Side-chain changes in a minibinder against a YdbL family protein

The site on this target, a YdbL family protein from Oceanospirillaceae, poses a problem of mixed chemistry. Its mostly helical surface sets isoleucine, leucine and tyrosine among lysine, arginine and glutamate. A binder has to cover the nonpolar patches while leaving the neighbouring charges with either a partner or access to water.

Target sequence: MIKYALKTVMKPFILLTLMFSLANTAWALSLDEAKSQGLVGELSNGYLGLVKNGNAAVKNLVDDINRKRRAAYAAKAKKAGVELKIIEIRIGERLQERANKGEYVQRSNGQWQQK

Starting binder, 72 residues: SDDEILSPEERNRLLERMARLSMALSESGEPMSDEERVRRVRELLRKEGIAERNGAFDSFRPILAMAEDEAQ

Here is the predicted structure of the unmutated complex.
Amino acid sequence: MIKYALKTVMKPFILLTLMFSLANTAWALSLDEAKSQGLVGELSNGYLGLVKNGNAAVKNLVDDINRKRRAAYAAKAKKAGVELKIIEIRIGERLQERANKGEYVQRSNGQWQQK
Amino acid sequence: SDDEILSPEERNRLLERMARLSMALSESGEPMSDEERVRRVRELLRKEGIAERNGAFDSFRPILAMAEDEAQ
Repeated sequence: MIKYALKTVMKPFILLTLMFSLANTAWALSLDEAKSQGLVGELSNGYLGLVKNGNAAVKNLVDDINRKRRAAYAAKAKKAGVELKIIEIRIGERLQERANKGEYVQRSNGQWQQK
Repeated sequence: SDDEILSPEERNRLLERMARLSMALSESGEPMSDEERVRRVRELLRKEGIAERNGAFDSFRPILAMAEDEAQ
């Protein structure tokens, strides 16, 4: 009797927690997914830009990655003894070159182009 | 052309110009090796009347290789 009552109550809470966790992970958008959906693209300066109006999750993804990218570029510039802008432009070129078919890149003239 | 050491400001201006020329070449869509890219950038600088400085190209080649390591 007590064993069934405990298991019955615990099972609904475990399922609800699991569903809540799955829903939260379903909101986590990867960079690859954001690029493939045409929400985000590579700027000519080595940073991500919004191609379309994005929700808060897309904006947070872009801001987080760009912050990490800037730190990495600054470290590379320091090691190479060059200004940050040089690394930003050069890596931006490589990232745009590596972009997959269907993904977006922003050209130096400000125009978005789909690969 | 003289291979004397560039000031840091001159070196950075030249390297930035080289990076922008390299970007313009990539925007044309033609694939090229890093060696061919250096050669084409050198030719474009010459057309602009900018003196060829081997020291700047020695700095530019490692920047090309560094960009290939970028994970994102």

Nothing here is measured in a lab: structures and outcomes alike are computed predictions. Each mutant is made from, and compared with, the best design so far, called the template.

Predicted binding after Arg11Ile and Ser26Leu, both in the binder's first helix, deteriorates. Arg11 donates a hydrogen bond to the backbone of target Gly81, whereas Ile11 finds no lasting partner. Leu26 lies against target Glu93 and Glu97 but lacks the hydroxyl through which serine bonds to Glu93. Either lost hydrogen bond could be responsible. The starting design remains the template.

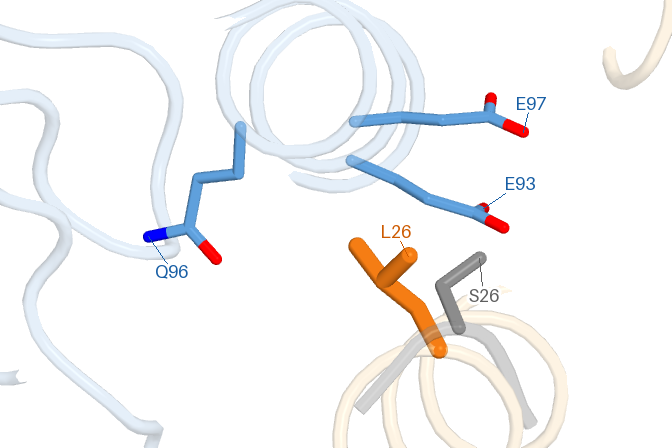
Binder Ser26Leu beside target Glu93, Gln96 and Glu97, with the old side chain gray, the new one orange and target residues blue. These views use one predicted model apiece and draw its polar contacts as dashes; the description keeps to bonds found in a majority of the models.

Our model suggests that Met66Glu hinders recognition of the target. Met66, in the loop that forms the binder's tail, rests against target Lys76. Glutamate keeps that contact and adds a salt bridge, which apparently does not repay the cost of putting a charge in place of a nonpolar chain. Methionine stays.

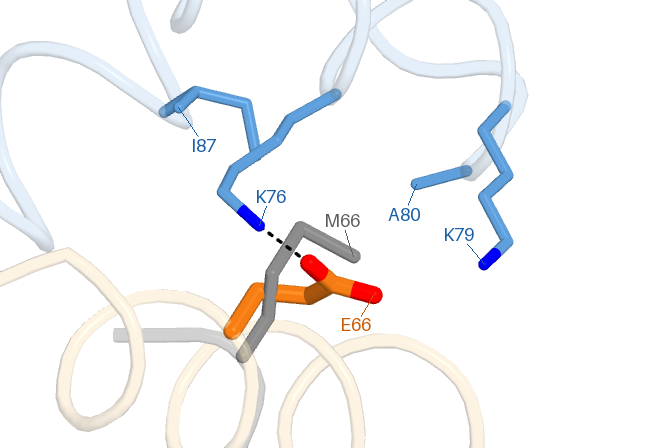
Binder Met66Glu with target Lys76, Lys79, Ala80 and Ile87.

Here is what Pro31Glu and Ala71Ile do together: they raise predicted affinity. Binder position 31 has no persistent contact before or after. In the tail, Ala71 has none either, but Ile71 settles against target Arg69, Tyr73 and Leu95, and its backbone hydrogen-bonds to target Arg98. Binder Gln72 also reaches target Ile65. Anchoring the tail on a nonpolar patch is a plausible explanation, although neither change is tested alone. Both enter the template.

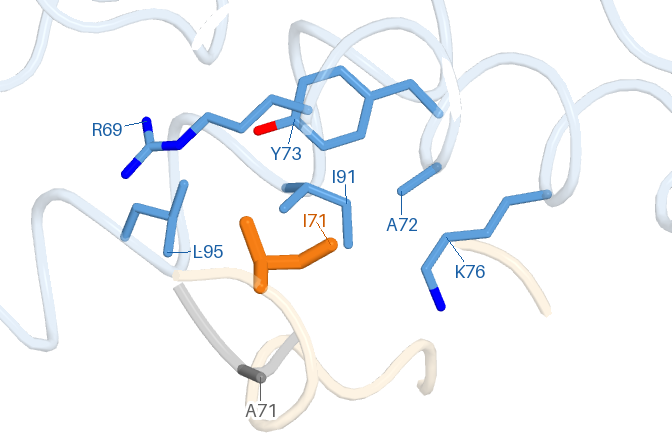
Binder Ala71Ile with target residues including Arg69, Tyr73 and Leu95.

Glu16Pro with Ala19Ser is predicted to make a much looser binder than the template. The original residues, both in the first helix, touch target Lys85 and Ile89 respectively. The mutant cannot be placed reliably on the target, so its contacts are unknown. Proline may disrupt the helix, and serine may be too polar beside an isoleucine. Neither is kept.

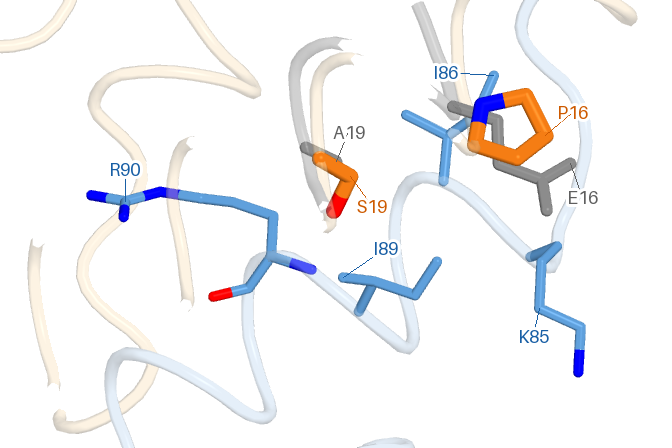
Binder Glu16Pro and Ala19Ser, laid onto the template's pose, near target Lys85, Ile86, Ile89 and Arg90.

Modelled binding after Ala19Val and Met66Glu weakens. Val19 adds target Ile86 to alanine's contact with Ile89. Binder Met66, which in this template lies on target Ile87, gives way to a glutamate that pairs instead with target Lys76 and Lys79. Other contacts shift, and the hydrogen bonds from binder Ser26 to target Glu97 and from the binder's Leu64 backbone to target Arg90 disappear. Glu66 is the likelier cause, given its earlier showing alone. The pair is dropped.

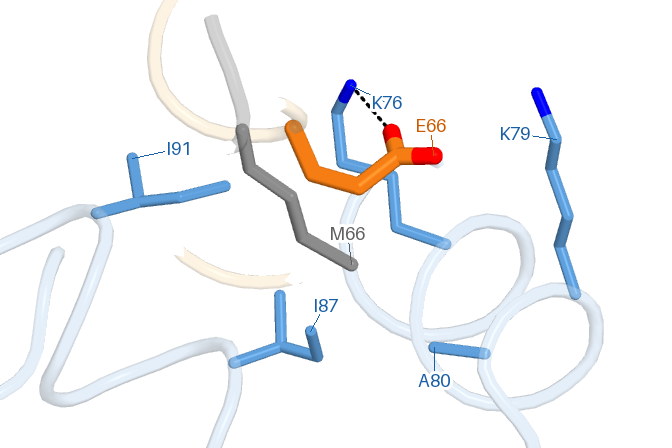
Binder Met66Glu with target Lys76, Lys79, Ala80, Ile87 and Ile91.

Our model suggests that Met66Glu alone, on this same template, greatly hinders recognition. The glutamate again leaves target Ile87 for salt bridges with Lys76 and Lys79. Binder Asp69 takes over from Glu70 in pairing with target Lys76, and binder Glu68 stops leaning on target Arg94 and Leu95. The added charge seems to rearrange the tail at the expense of its packing. The template stands.

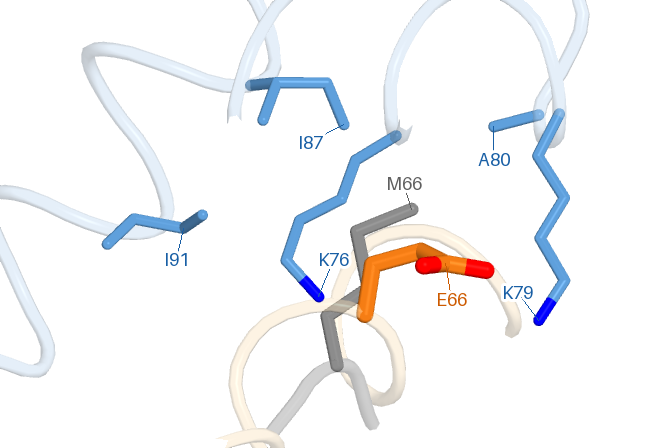
Binder Met66Glu near target residues including Lys76, Lys79 and Ile87.

Leu15Ala and Ile63His together lower predicted affinity sharply. Binder Leu15, in the first helix, and Ile63, in the third, converge on target Ile86, with Ile63 also meeting target Val82 and Arg90. No dependable bound arrangement emerges for the mutant. Shortening one side chain and making the other polar probably dismantles a shared hydrophobic cluster, but their separate costs are unknown. Both are discarded.

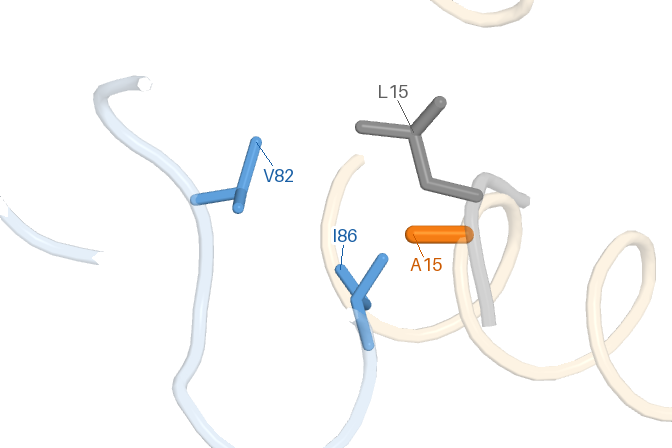
Binder Leu15Ala, laid onto the template's pose, with target Val82 and Ile86.

Asn12Glu is expected to give a looser binder. Asn12, in the binder's first helix, hydrogen-bonds to the backbone of target Glu83 and touches Ile86. Glutamate keeps the bond and trades Ile86 for target Val82, but brings its negative charge close to that of Glu83. Binder Arg11 also loses its bond to target Gly81. Repulsion is a reasonable suspect, and asparagine stays.

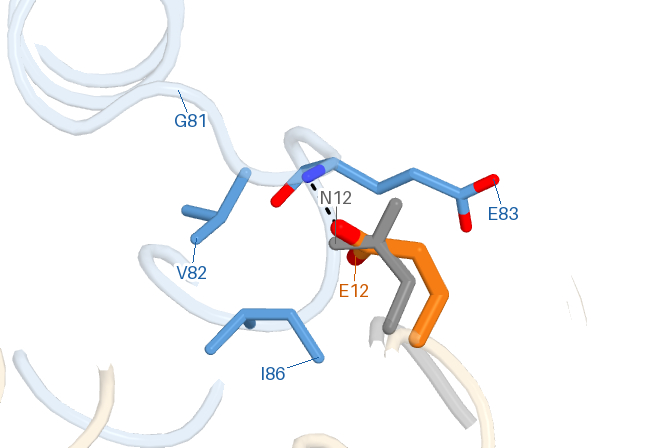
Binder Asn12Glu with target Gly81, Val82, Glu83 and Ile86.

Predicted binding after Asn12Gln remains comparable. Glutamine behaves much like glutamate, touching target Val82 and bonding to the Glu83 backbone, and the bond from binder Arg11 is again lost. Since this neutral side chain of similar shape is tolerated, the previous penalty probably comes from charge rather than length. The template keeps Asn12.

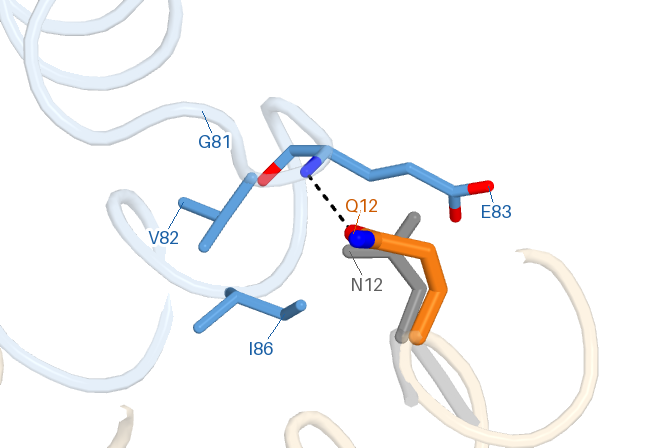
Binder Asn12Gln with target Gly81, Val82, Glu83 and Ile86.

Our model suggests that Ser26Lys with Arg37Tyr severely hinders recognition. In the template, Ser26 hydrogen-bonds to target Glu93 and Glu97, while Arg37, from the binder's second helix, forms a salt bridge with Glu93. Lysine might seem suited to these acids, yet the mutant's position on the target is uncertain. Crowding at position 26 or loss of the arginine's charge could explain this. Neither change is retained.

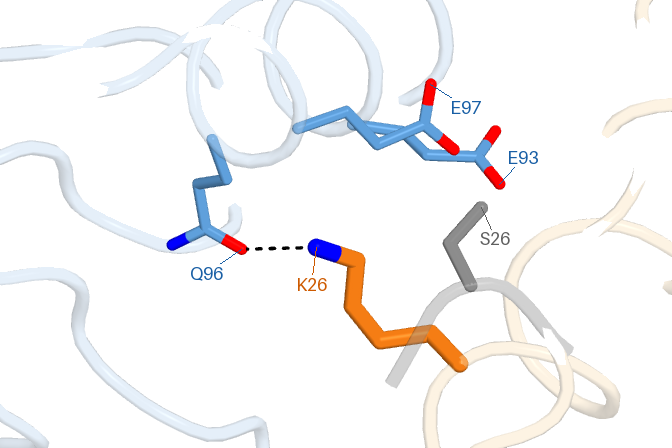
Binder Ser26Lys with target Glu93, Gln96 and Glu97.

Here is what Ala19Val does on its own: it raises computed affinity. Alanine reaches only target Ile89, while valine spans Ile86 and Ile89. Its extra methyl groups presumably fill nonpolar space between the helices. This also fits the milder loss from Met66Glu when Val19 accompanies it. Val19 joins the template.

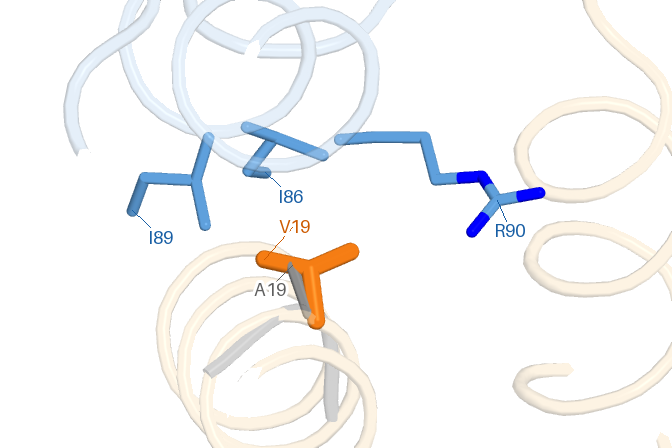
Binder Ala19Val with target Ile86, Ile89 and Arg90.

Met23Asn is predicted to make the binder looser. Met23 extends from the binder's first helix to target Ser44 and Glu93. The shorter asparagine still touches Glu93 and gains a hydrogen bond to the target's Ile89 backbone, but no longer reaches Ser44. Binder Val19 slips off target Ile86, binder Ser22 loses its bond to Glu93, and binder Glu27 leaves target Arg107. Methionine's reach may help seat this whole stretch, and it is retained.

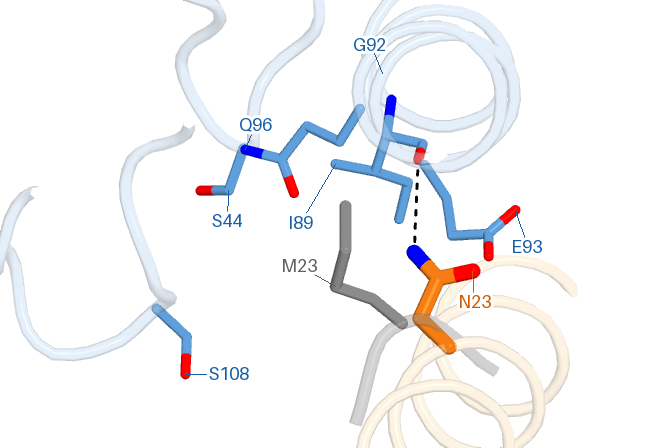
Binder Met23Asn with target residues including Ser44, Ile89 and Glu93.

Modelled binding after Glu16Lys and Ser22Gly deteriorates greatly. Lys16 keeps the contact with target Lys85, adds Ile86 and forms a salt bridge with target Glu83, all of which looks favorable. Gly22, however, loses serine's hydrogen bond to target Glu93 and only grazes it. That loss, or glycine's weak preference for helices, may outweigh the gains, though the changes are not separated. The template is unchanged.

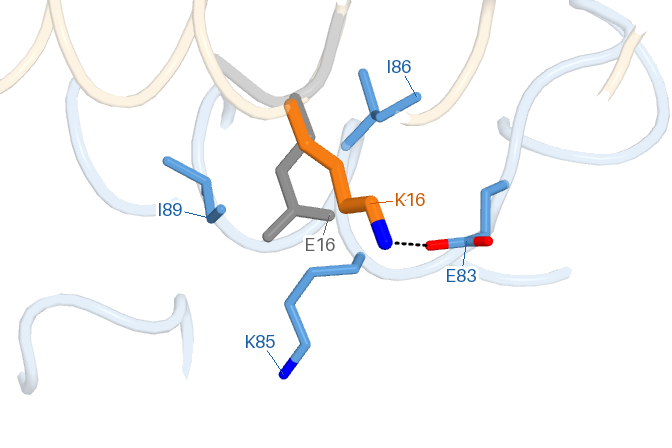
Binder Glu16Lys with target Glu83, Lys85, Ile86 and Ile89.

Our model suggests that Glu27Phe with Ile71Leu strongly hinders recognition. Phe27, in the binder's first helix, stays against target Arg107 but cannot reproduce glutamate's hydrogen bonds to the backbone and side chain of target Ser108. Leu71 retains only target Tyr73, giving up Arg69, Leu95 and the backbone bond to Arg98. Binder Glu70 also loses its salt bridge to target Lys76. Isoleucine's branching may fit this patch better, but either change could account for the decline. Neither is carried forward.

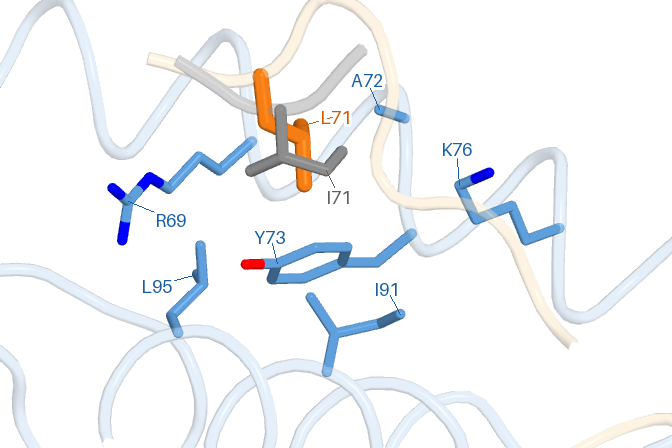
Binder Ile71Leu with target residues including Arg69, Tyr73 and Leu95.

The effect of Leu64Arg is a large drop in predicted affinity. Leu64, in the binder's third helix, lies along target Arg90 and hydrogen-bonds to it through its own backbone. Arginine gains a salt bridge to target Glu93, and the backbone bond moves to target Arg94, but the new positive charge sits close to both Arg90 and Arg94. Binder Glu68 also leaves target Leu95. Repulsion probably outweighs the new pairing, and leucine stays.

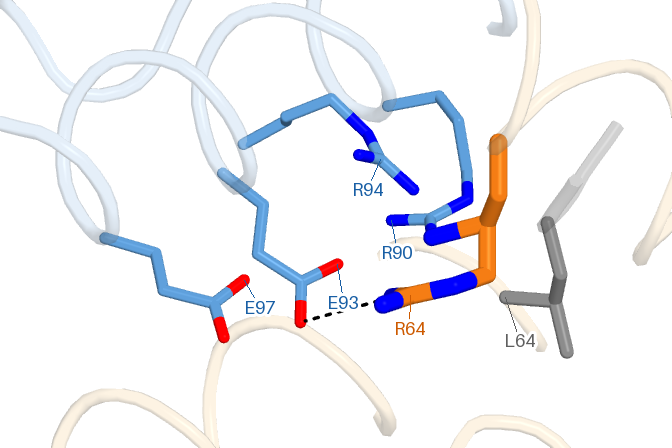
Binder Leu64Arg with target Arg90, Glu93, Arg94 and Glu97.

Glu27Asp with Leu64Arg is expected to make a far looser binder. Asp27 preserves glutamate's contacts with target Arg107 and Ser108, hydrogen bonds included. Arg64 again pairs with target Glu93 while approaching the like charge of Arg90. Because Leu64Arg alone gives a large loss, this mutant says little about aspartate beyond its failure to rescue it. Both changes are dropped.

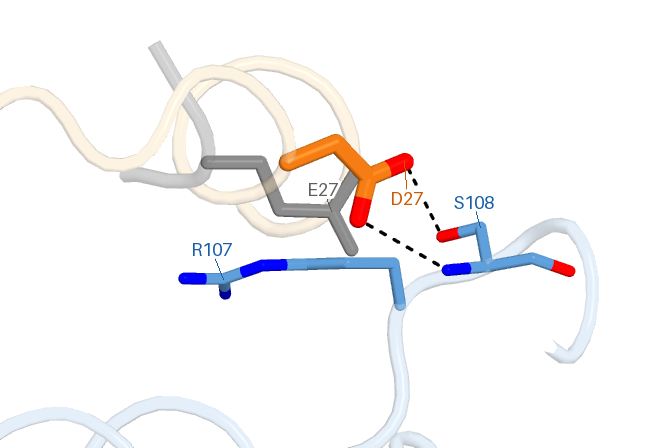
Binder Glu27Asp with target Arg107 and Ser108.

Predicted binding after Asn12Gly and Ser22Gly falls steeply. Gly12 loses the hydrogen bond to the target's Glu83 backbone and merely brushes Ile86, while Gly22 loses the bond to target Glu93. Binder Val19 also comes off Ile86, and a new salt bridge between binder Glu16 and target Lys85 does not appear to compensate. Missing polar anchors and a more flexible first helix may both contribute. The template stands.

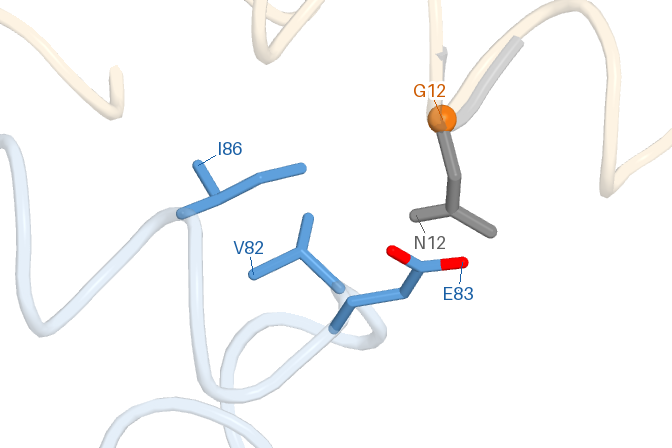
Binder Asn12Gly with target Val82, Glu83 and Ile86.

The best design overall carries Ala19Val, Pro31Glu and Ala71Ile. It is predicted to bind far better than the start, and its interface is modelled with confidence.

Final binder: SDDEILSPEERNRLLERMVRLSMALSESGEEMSDEERVRRVRELLRKEGIAERNGAFDSFRPILAMAEDEIQ

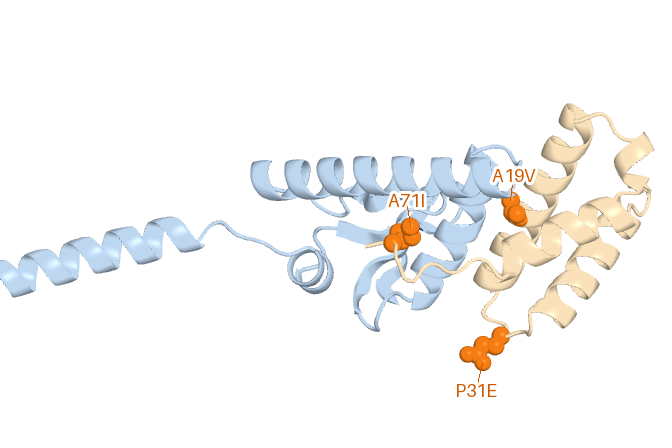
The whole final complex, with the target pale blue, the binder pale orange and the side chains changed by Ala19Val, Pro31Glu and Ala71Ile as orange spheres.

Against this target, the predictions favor nonpolar cover in two regions. Binder Leu15, Val19 and Ile63 gather around target Ile86, with Val19, the one gain isolated by a single change, extending over Ile89. In the binder's tail, Ile71 covers target Arg69, Tyr73 and Leu95, while Met66 lies across target Lys76, Ile87 and Ile91. Elsewhere, the long side chain of binder Met23 suits the reach to target Ser44, and uncharged Leu64 suits the flank of target Arg90.

Around this packing, the predictions favor a neutral amide at binder position 12 for the target's Glu83 backbone. They also favor keeping binder Ser22, Ser26 and Arg37 around target Glu93, and an acid at binder position 27 for target Ser108, although that evidence comes from paired changes. They disfavor glutamate at binder positions 12 and 66, arginine at 64, asparagine at 23 and, less certainly, proline or glycine in the first helix. A new salt bridge is not enough to improve predicted binding here when it displaces packing or brings like charges together.